# Reading a Binder Interface, One Change at a Time

The target is a GTA-gp10 family protein from Phyllobacteriaceae, and the sequence shown may be only one domain of it.

Target sequence: MISATFDGAEREFRIRREHVPYLERAMGRPLYAILRDFTAGEWRFDDVAAIVSFALHGPAPSDRQAMAFARQAAHYGVTLRASYAPHRNVVAVLERDGHGNFASLAADILTDTIFGDTKEASDA

Starting binder sequence: GLSEEEIEKEIKRAFEVIRKVLKERKEEIKKLLKNRKPDKPPVSFEAPFEMKDGKVFILRVNLEKFLKDPRTKGFLEN

Backbone model:
Amino acid sequence: MISATFDGAEREFRIRREHVPYLERAMGRPLYAILRDFTAGEWRFDDVAAIVSFALHGPAPSDRQAMAFARQAAHYGVTLRASYAPHRNVVAVLERDGHGNFASLAADILTDTIFGDTKEASDA
Amino acid sequence: GLSEEEIEKEIKRAFEVIRKVLKERKEEIKKLLKNRKPDKPPVSFEAPFEMKDGKVFILRVNLEKFLKDPRTKGFLEN
């Protein structure tokens, strides 16, 4: 879990590991590949928005529905090529302040998700 | 979250979308399956699918796995 100021308020950012397969399908590539892009200074607006929004708000009801469907559909050889729509408020902040200014936050979120300790959930 | 019943309804709707594609492309698909080689990727196709809440996905269907299931194995023959 990452704590940071976002749009004038202290917010908590977390991507649960159980949601990673869905998010990777929605973004079209592994989270580690996205992190490498960020480290190289190649932060795409859509990637920053998706990571920050998903970490801040978690899956929407429609995303949860898609995850449940995907688990069942896999038994039949059917997979989803999902999409994820970041929250408008997150997009607005990124547009207003420049998405590059949030690349460090998004990279921290990804690092925590990929390499972070599961013990963090028990401290809540 | 959705109940198991609600998810099953969405699965059945996806089956109908897939069945329609199989019907419309029956001869093409049969030819692809006849010419299938084990060292090549399985025969597959994509189809758009809209869930109840309006969110649209692309389904990718592995036909060889899909047609082995008891619920779906007859979809190509109808």

Every structure and every outcome below is computed; nothing here has been measured in an experiment.

## 1. A14M

A14 sits on the first helix of the binder, and the starting design serves as the running best. Predict the outcome of A14M on complex formation with the target.

Result: Predicted to leave complex formation unaffected, or nearly so; the starting design stays the running best. A14 rests against the target's F69. M14 keeps that contact and reaches A73 and V78 as well, while K55 gains A66. In exchange, the binder's L59 lets go of F69 and N62 no longer packs against G77. The longer, greasy side chain suits this patch, but its gains are probably offset by the losses nearby.

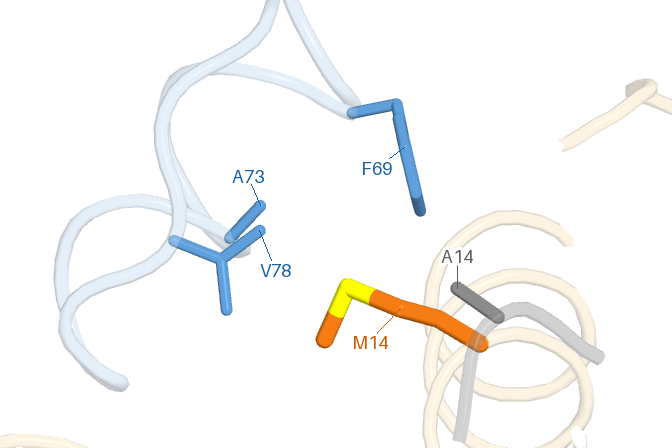
Close-up of A14M, with the old side chain in gray, the new one in orange and the target's F69, A73 and V78 in blue. Dashes in these pictures mark polar contacts in a single prediction; the description keeps to bonds found in a majority of the models.

## 2. F66N

F66 lies on the binder's second helix. With F66N, is binding to the target tightened or loosened?

Result: Loosened, and by a large margin, in the prediction; the change is dropped. F66 packs against the target's Y76 and V78, and its backbone hydrogen-bonds with that of Y76. With N66 the model no longer settles on a reliable placement of the binder, so there are no new contacts to read. A likely reason is that N is smaller and polar, and cannot replace a large aromatic ring between Y76 and V78.

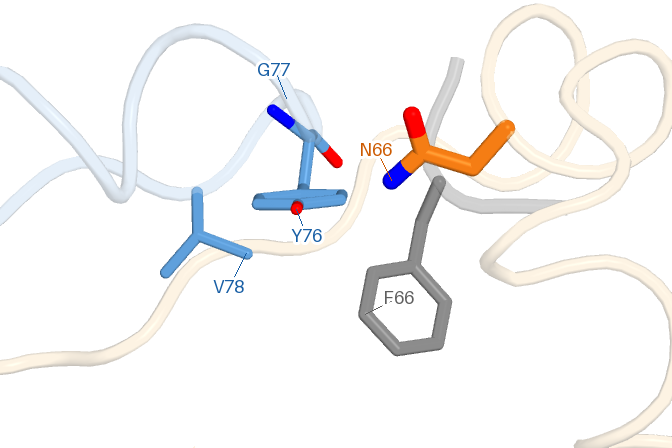
Close-up of F66N, the variant laid onto the earlier design's pose, with the target's Y76, G77 and V78.

## 3. N62E

N62 is on the second strand of the binder. How would N62E change the binder's engagement with the target?

Result: It weakens engagement severely, according to the prediction, and N62 is kept. N62 packs against the target's G77 and pairs with it, backbone to backbone. E62 leaves the model without a dependable pose. The side chain of E is longer than that of N and also charged; the extra length may be hard to fit beside G77, though this one change cannot separate length from charge.

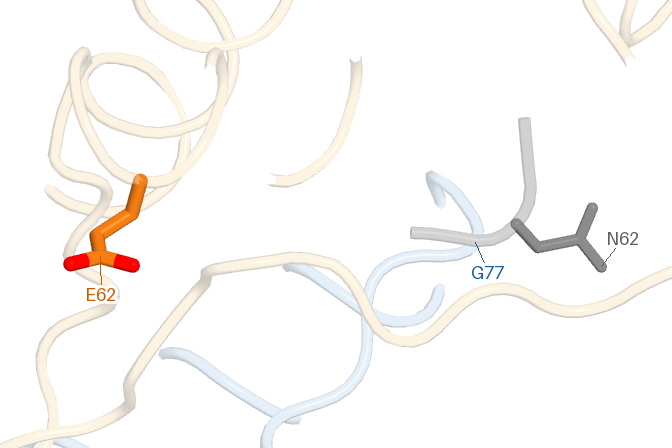
Close-up of N62E, the variant laid onto the earlier design's pose, with the target's G77.

## 4. N62S

The same strand position now receives a small polar residue. Predict the outcome of N62S on complex formation with the target.

Result: Complex formation is predicted to be about as favourable as before, so the running best does not move. S62 does what N62 does: it packs against the target's G77 and keeps the hydrogen bond between the two backbones. S is shorter than N and uncharged, which probably lets it sit beside G77 without disturbing the strand.

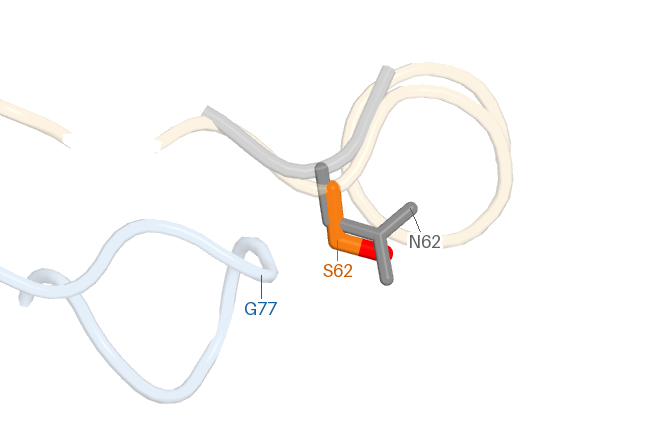
Close-up of N62S, with the target's G77.

## 5. R60N

R60 is two residues earlier on the same binder strand. With R60N, is binding to the target tightened or loosened?

Result: Seemingly neither, in the model; the running best stays as it is. R60 meets the target only through its backbone, which hydrogen-bonds with the backbone of T79. N60 makes the same bond. Since the long, charged side chain of R has no steady contact with the target, replacing it with a shorter polar one plausibly costs little.

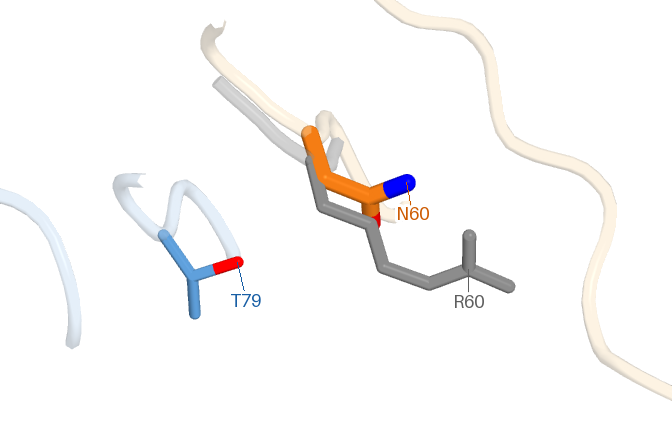
Close-up of R60N, with the target's T79.

## 6. F15I

F15 belongs to the binder's first helix. How would F15I change the binder's engagement with the target?

Result: It weakens engagement greatly, by prediction, and F15 is retained. F15 packs against the target's Y76. With I15 the model finds no placement it can stand behind. Both residues are hydrophobic, so greasiness alone seems not to be enough here; the likelier loss is the broad aromatic ring that lies against Y76.

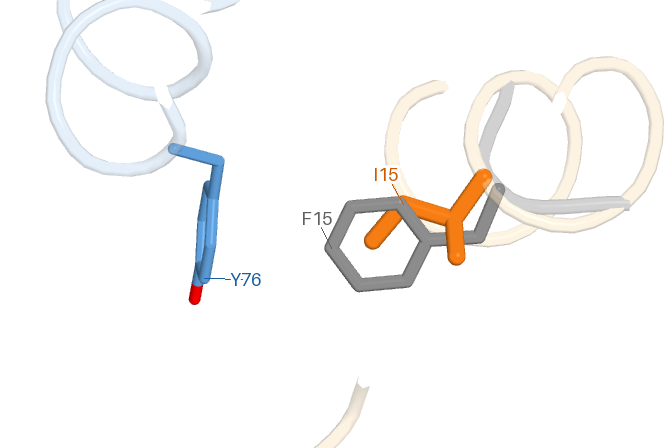
Close-up of F15I, the variant laid onto the earlier design's pose, with the target's Y76.

## 7. K65I

K65 sits on the second helix, next to F66. The change swaps a charged side chain for a hydrophobic one. Predict the outcome of K65I on complex formation with the target.

Result: Predicted to leave complex formation roughly unaffected; the running best is unchanged. The side chain of K65 hydrogen-bonds to the backbone of the target's A74 and packs against G77. I65 gives up the hydrogen bond, keeps G77 and adds packing on Y76. The trade looks even: one polar contact goes, and one hydrophobic contact arrives.

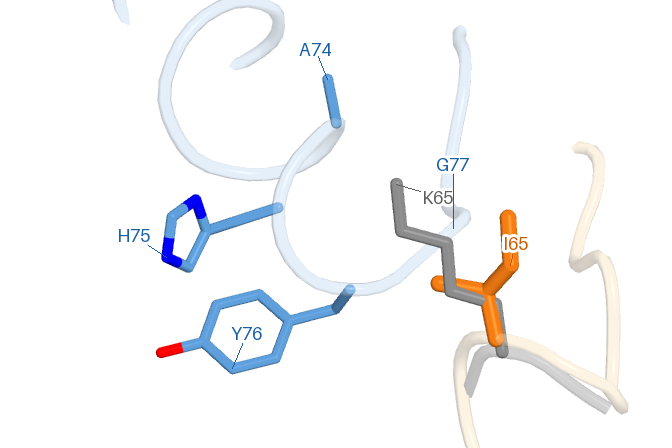
Close-up of K65I, with the target's A74, H75, Y76 and G77.

## 8. D69Y

D69 is in a loop that follows the second helix. With D69Y, is binding to the target tightened or loosened?

Result: Loosened, plainly, by the model's reckoning; D69 stays. D69 packs against the target's Y76. Y69 keeps that contact, adds packing on H75, and gains a hydrogen bond from its side chain to the backbone of H75. Elsewhere, though, F66 loses its packing on Y76, and K55 loses its hydrogen bond to the backbone of S83. The bulky new ring may be crowding F66 away from Y76, so a local gain comes with losses around it.

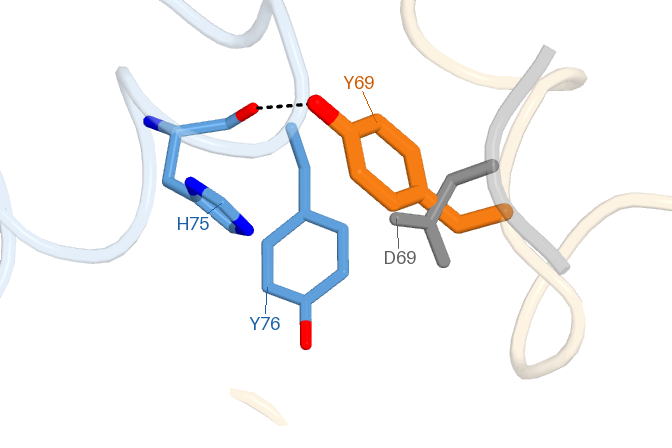
Close-up of D69Y, with the target's H75 and Y76.

## 9. V56P

V56 is on the second strand, and its side chain has no steady contact with the target. How would V56P change the binder's engagement with the target?

Result: It strengthens engagement, plainly, in the prediction, and V56P is carried forward into a new running best. P56 makes no steady target contact either. The differences lie elsewhere: F57 now also packs on the target's F69, D69 hydrogen-bonds to H75, and N62 stops packing on G77 while keeping its backbone bond there. P has a stiffer backbone than V, which may steady the strand, but the contacts do not show this directly.

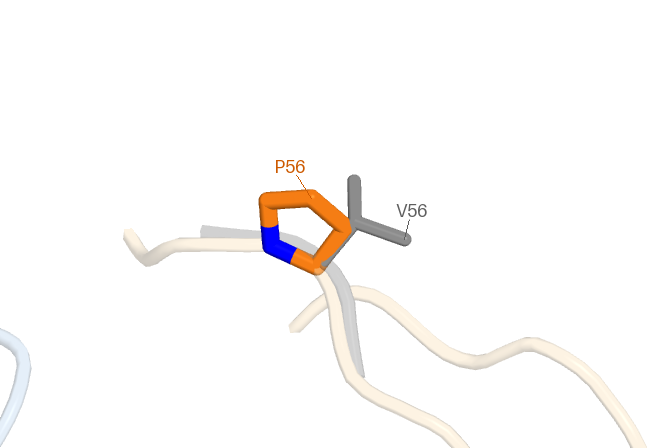
Close-up of V56P, where no target residue is close enough to be drawn.

## 10. I11L

I11 is on the first helix. The running best now contains P56, and L has the same number of carbons as I but branches differently. Predict the outcome of I11L on complex formation with the target.

Result: Complex formation is predicted to be disfavoured, to a plain degree, and I11 is kept. I11 packs on the target's F69, Q72 and A73. L11 holds F69 and A73 and swaps Q72 for Y76. N62 regains packing on G77, but K55 loses its hydrogen bond to the backbone of S83 and F57 loses F69. The shape of I probably fits this groove better than that of L.

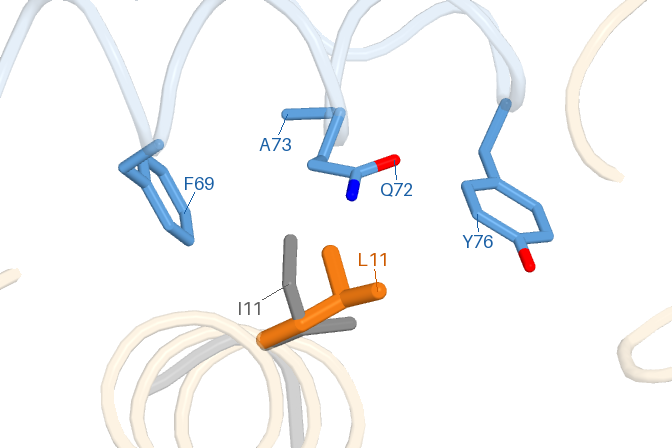
Close-up of I11L, with the target's F69, Q72, A73 and Y76.

## 11. N62Q

Position 62 returns, this time with a side chain that is one carbon longer than N but carries the same amide group. With N62Q, is binding to the target tightened or loosened?

Result: Loosened, and heavily, as far as the model can tell; N62 remains. In the running best, N62 holds the target's G77 by a hydrogen bond between backbones. With Q62 no trustworthy pose emerges. Q is uncharged, so charge cannot be the whole story at this position. Length is the simpler suspect: E and Q both fare badly, while the shorter S is tolerated.

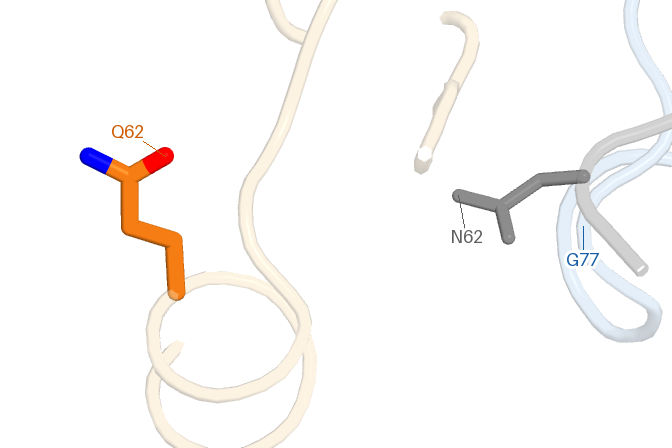
Close-up of N62Q, the variant laid onto the earlier design's pose, with the target's G77.

## 12. I11V

V is I with one carbon fewer. How would I11V change the binder's engagement with the target?

Result: It weakens engagement, plainly though not drastically, by prediction, so I11 stays. I11 touches the target's F69, Q72 and A73, whereas V11 keeps only F69. The smaller side chain probably cannot reach the other two. L11 and V11 have one loss in common, the contact with Q72, which fits the idea that this spot rewards both the size and the shape of I.

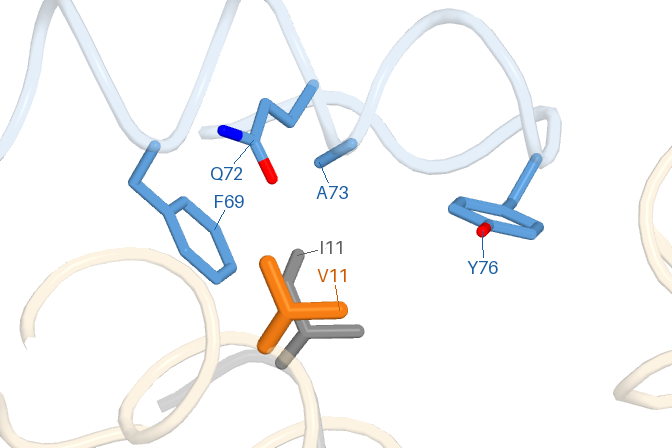
Close-up of I11V, with the target's F69, Q72, A73 and Y76.

## 13. K55N

K55 is near the start of the second strand. Predict the outcome of K55N on complex formation with the target.

Result: Complex formation is predicted to be strongly disfavoured, and K55 is kept. K55 forms a salt bridge with the target's D63, packs on S62 and D63, and hydrogen-bonds to Y22 and to the backbone of S83. N55 retains only S62, through packing and a hydrogen bond. N62 gains packing on G77, while F57 loses F69. N is short and uncharged, so it cannot replace the positive charge facing D63, which is the likeliest reason for the drop.

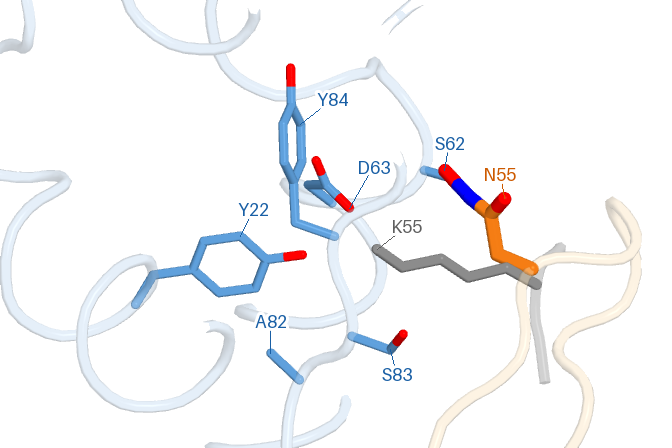
Close-up of K55N, with the target's Y22, S62, D63, A82, S83 and Y84.

## 14. R60L

Position 60 is tried again, now with a hydrophobic side chain. With R60L, is binding to the target tightened or loosened?

Result: Loosened, by a wide margin, in the prediction; R60 stays. The whole pose shifts. The backbone hydrogen bond between R60 and the target's T79 is gone, and L60 has no steady contact in its place. F66 loses its packing on Y76, and D69 its hydrogen bond to H75. The polar N was tolerated here, so the trouble may be that a greasy side chain suits this position poorly, though the contacts do not reveal why the pose moves.

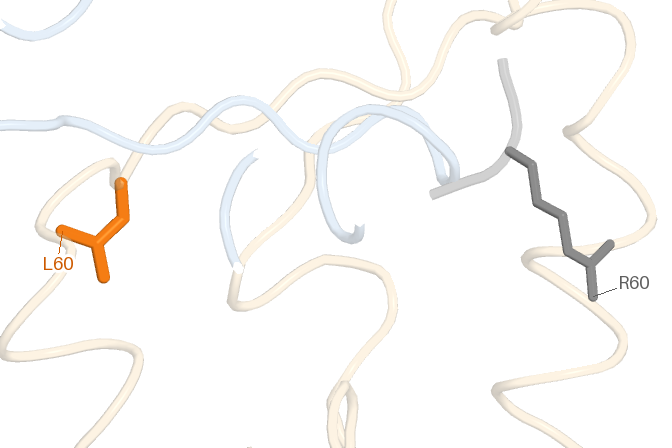
Close-up of R60L, the old binder laid onto the new pose, where no target residue is close enough to be drawn.

## 15. F57A

F57, on the second strand, packs on four target residues: A66, F69, L80 and A82. The change trims its ring down to a single methyl group. How would F57A change the binder's engagement with the target?

Result: It strengthens engagement, plainly, in the model, and F57A joins V56P in the new running best. A57 keeps L80 and A82 but gives up A66 and F69. Around it, M51 picks up A66 and L80 while leaving Q65, and P56 gains a backbone hydrogen bond with S83. K55 loses its bond to Y22. The smaller residue may make room for its neighbours to settle closer to the target.

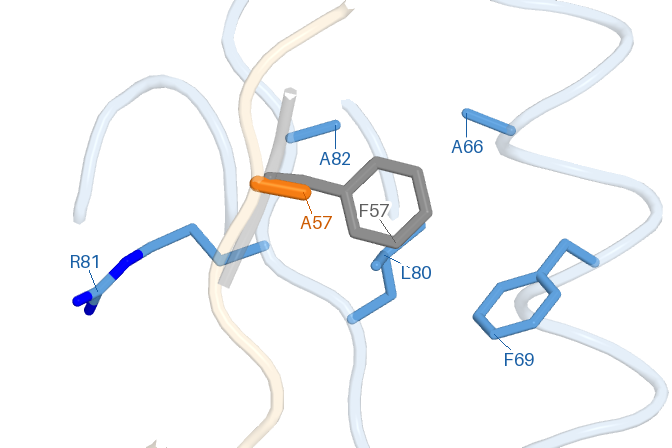
Close-up of F57A, with the target's A66, F69, L80, R81 and A82.

## 16. F49Y

F49 is on the binder's first strand. Y keeps the aromatic ring and adds a hydroxyl group. Predict the outcome of F49Y on complex formation with the target.

Result: Predicted to leave complex formation about where it was, so F49 stays in the running best. F49 packs on the target's F69; Y49 gives that up for a faint touch on L80, and N62 regains packing on G77. The lost contact seems to cost little, which suggests that F49 contributes modestly, but the contacts alone do not settle the matter.

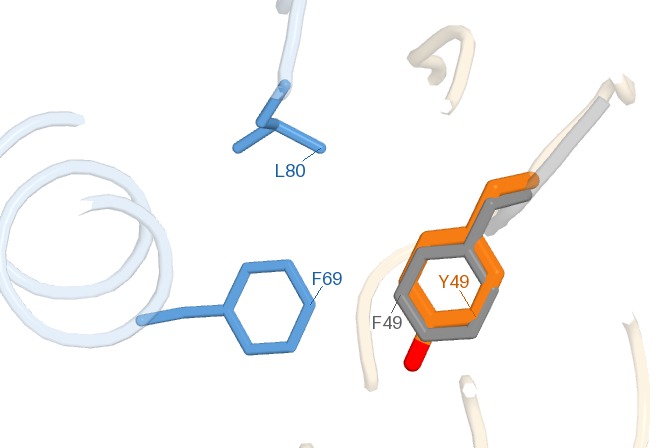
Close-up of F49Y, with the target's F69 and L80.

## 17. D53N

D53 lies in the loop between the first and second strands. N is nearly the same size but carries no charge. With D53N, is binding to the target tightened or loosened?

Result: Tightened, plainly, by the model's estimate, and D53N is carried forward alongside V56P and F57A. D53 only grazes the target's S62 and Q65. N53 packs on S62 and hydrogen-bonds both to its backbone and to Q65, while M51 loses L80. Removing a negative charge close to the target's own acidic D63 may also help.

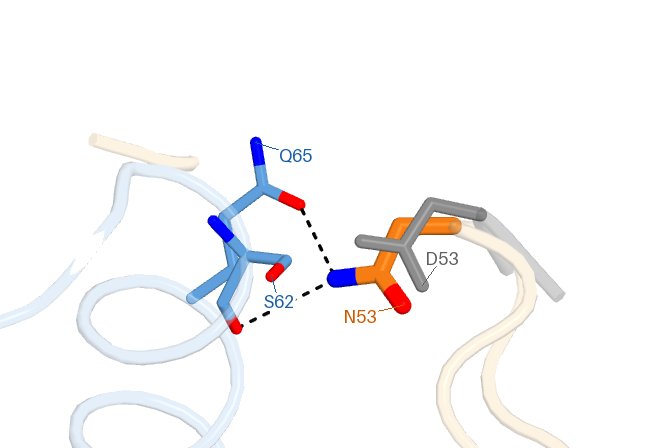
Close-up of D53N, with the target's S62 and Q65.

## 18. N53S

The same loop position is tested with a smaller polar residue. How would N53S change the binder's engagement with the target?

Result: It leaves engagement much the same, by prediction, and N53 is kept. S53 still packs on the target's S62 but makes neither of N53's hydrogen bonds, while M51 regains L80. Since losing those bonds costs so little, they may not be the main benefit of N53. S and N are both uncharged, which fits the idea that shedding the negative charge matters.

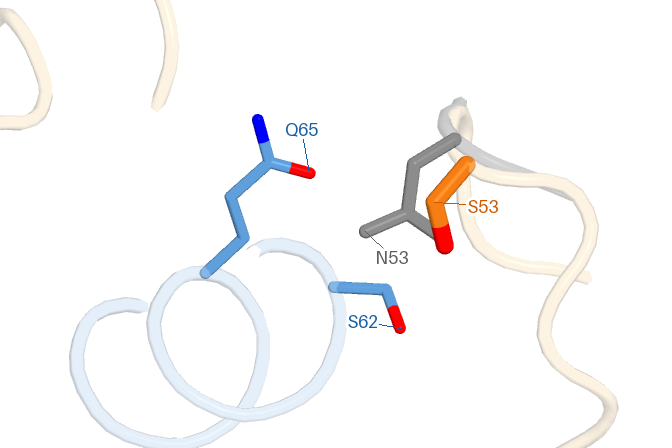
Close-up of N53S, with the target's S62 and Q65.

## 19. M51W

M51 is on the first strand, close to the loop that holds N53. W is far larger and aromatic. Predict the outcome of M51W on complex formation with the target.

Result: Complex formation is predicted to be strongly disfavoured, and M51 is kept. M51 packs on the target's A66 and F69. W51 touches more, adding Q65 and L80, yet N53 loses both its packing on S62 and its hydrogen bond to the backbone there, and F49 moves from F69 to L80. The bulk of W probably pushes its neighbours out of place.

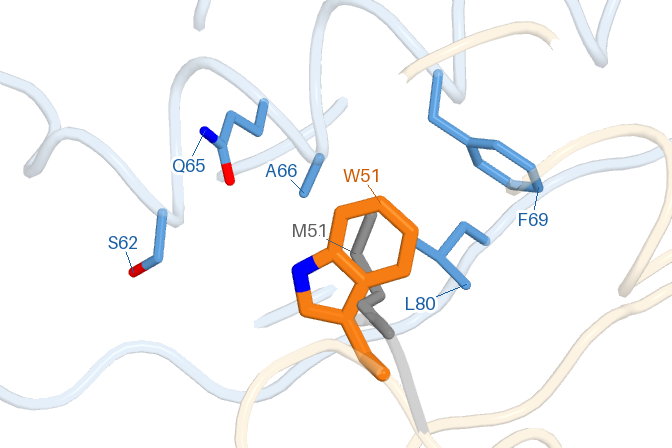
Close-up of M51W, with the target's S62, Q65, A66, F69 and L80.

## The best design

The overall best is the starting design with V56P/F57A/D53N. It is predicted to bind far better than the start.

Final binder sequence: GLSEEEIEKEIKRAFEVIRKVLKERKEEIKKLLKNRKPDKPPVSFEAPFEMKNGKPAILRVNLEKFLKDPRTKGFLEN

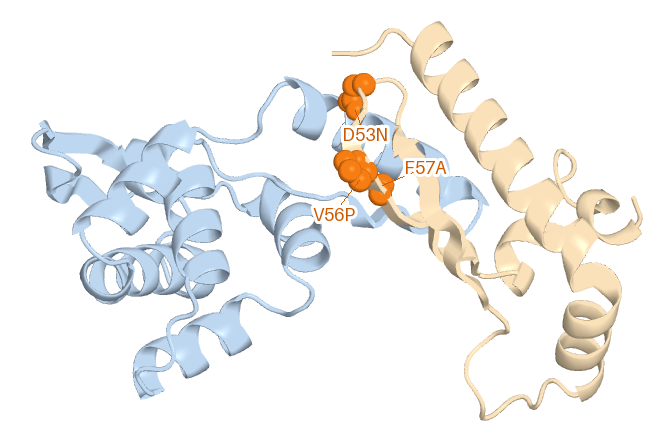
The whole final complex, with the target in pale blue, the binder in pale orange, and the side chains that differ from the start as orange spheres.

## What this target wants from a binder

The predictions favor a binder whose second strand pairs with the target's strand from G77 to S83. In the final design P56, I58, R60 and N62 all do this through their backbones, so side chains there matter mostly by not disturbing the pairing. At 62 that means short and polar: N or S, not E or Q. At 60, R and N serve, while L does not.

Around that strand, a few side chains look hard to replace. Position 55 favors K, whose positive charge answers the target's D63. Positions 15 and 66 favor F, set against Y76, though each was tested with only one substitute. Position 11 favors I over both L and V, beside F69, Q72 and A73.

Elsewhere, restraint pays. A small A at 57 is predicted to beat F, and M at 51 to beat W, even though W makes more contacts. An uncharged N or S suits position 53, near S62. P at 56 helps for reasons the contacts leave open. At 69, D is preferred to Y. Positions 14, 49 and 65 appear tolerant of the single change tried at each.

The thing to avoid is judging a change by its own contacts alone: a bulky residue can gain several while its neighbours lose theirs.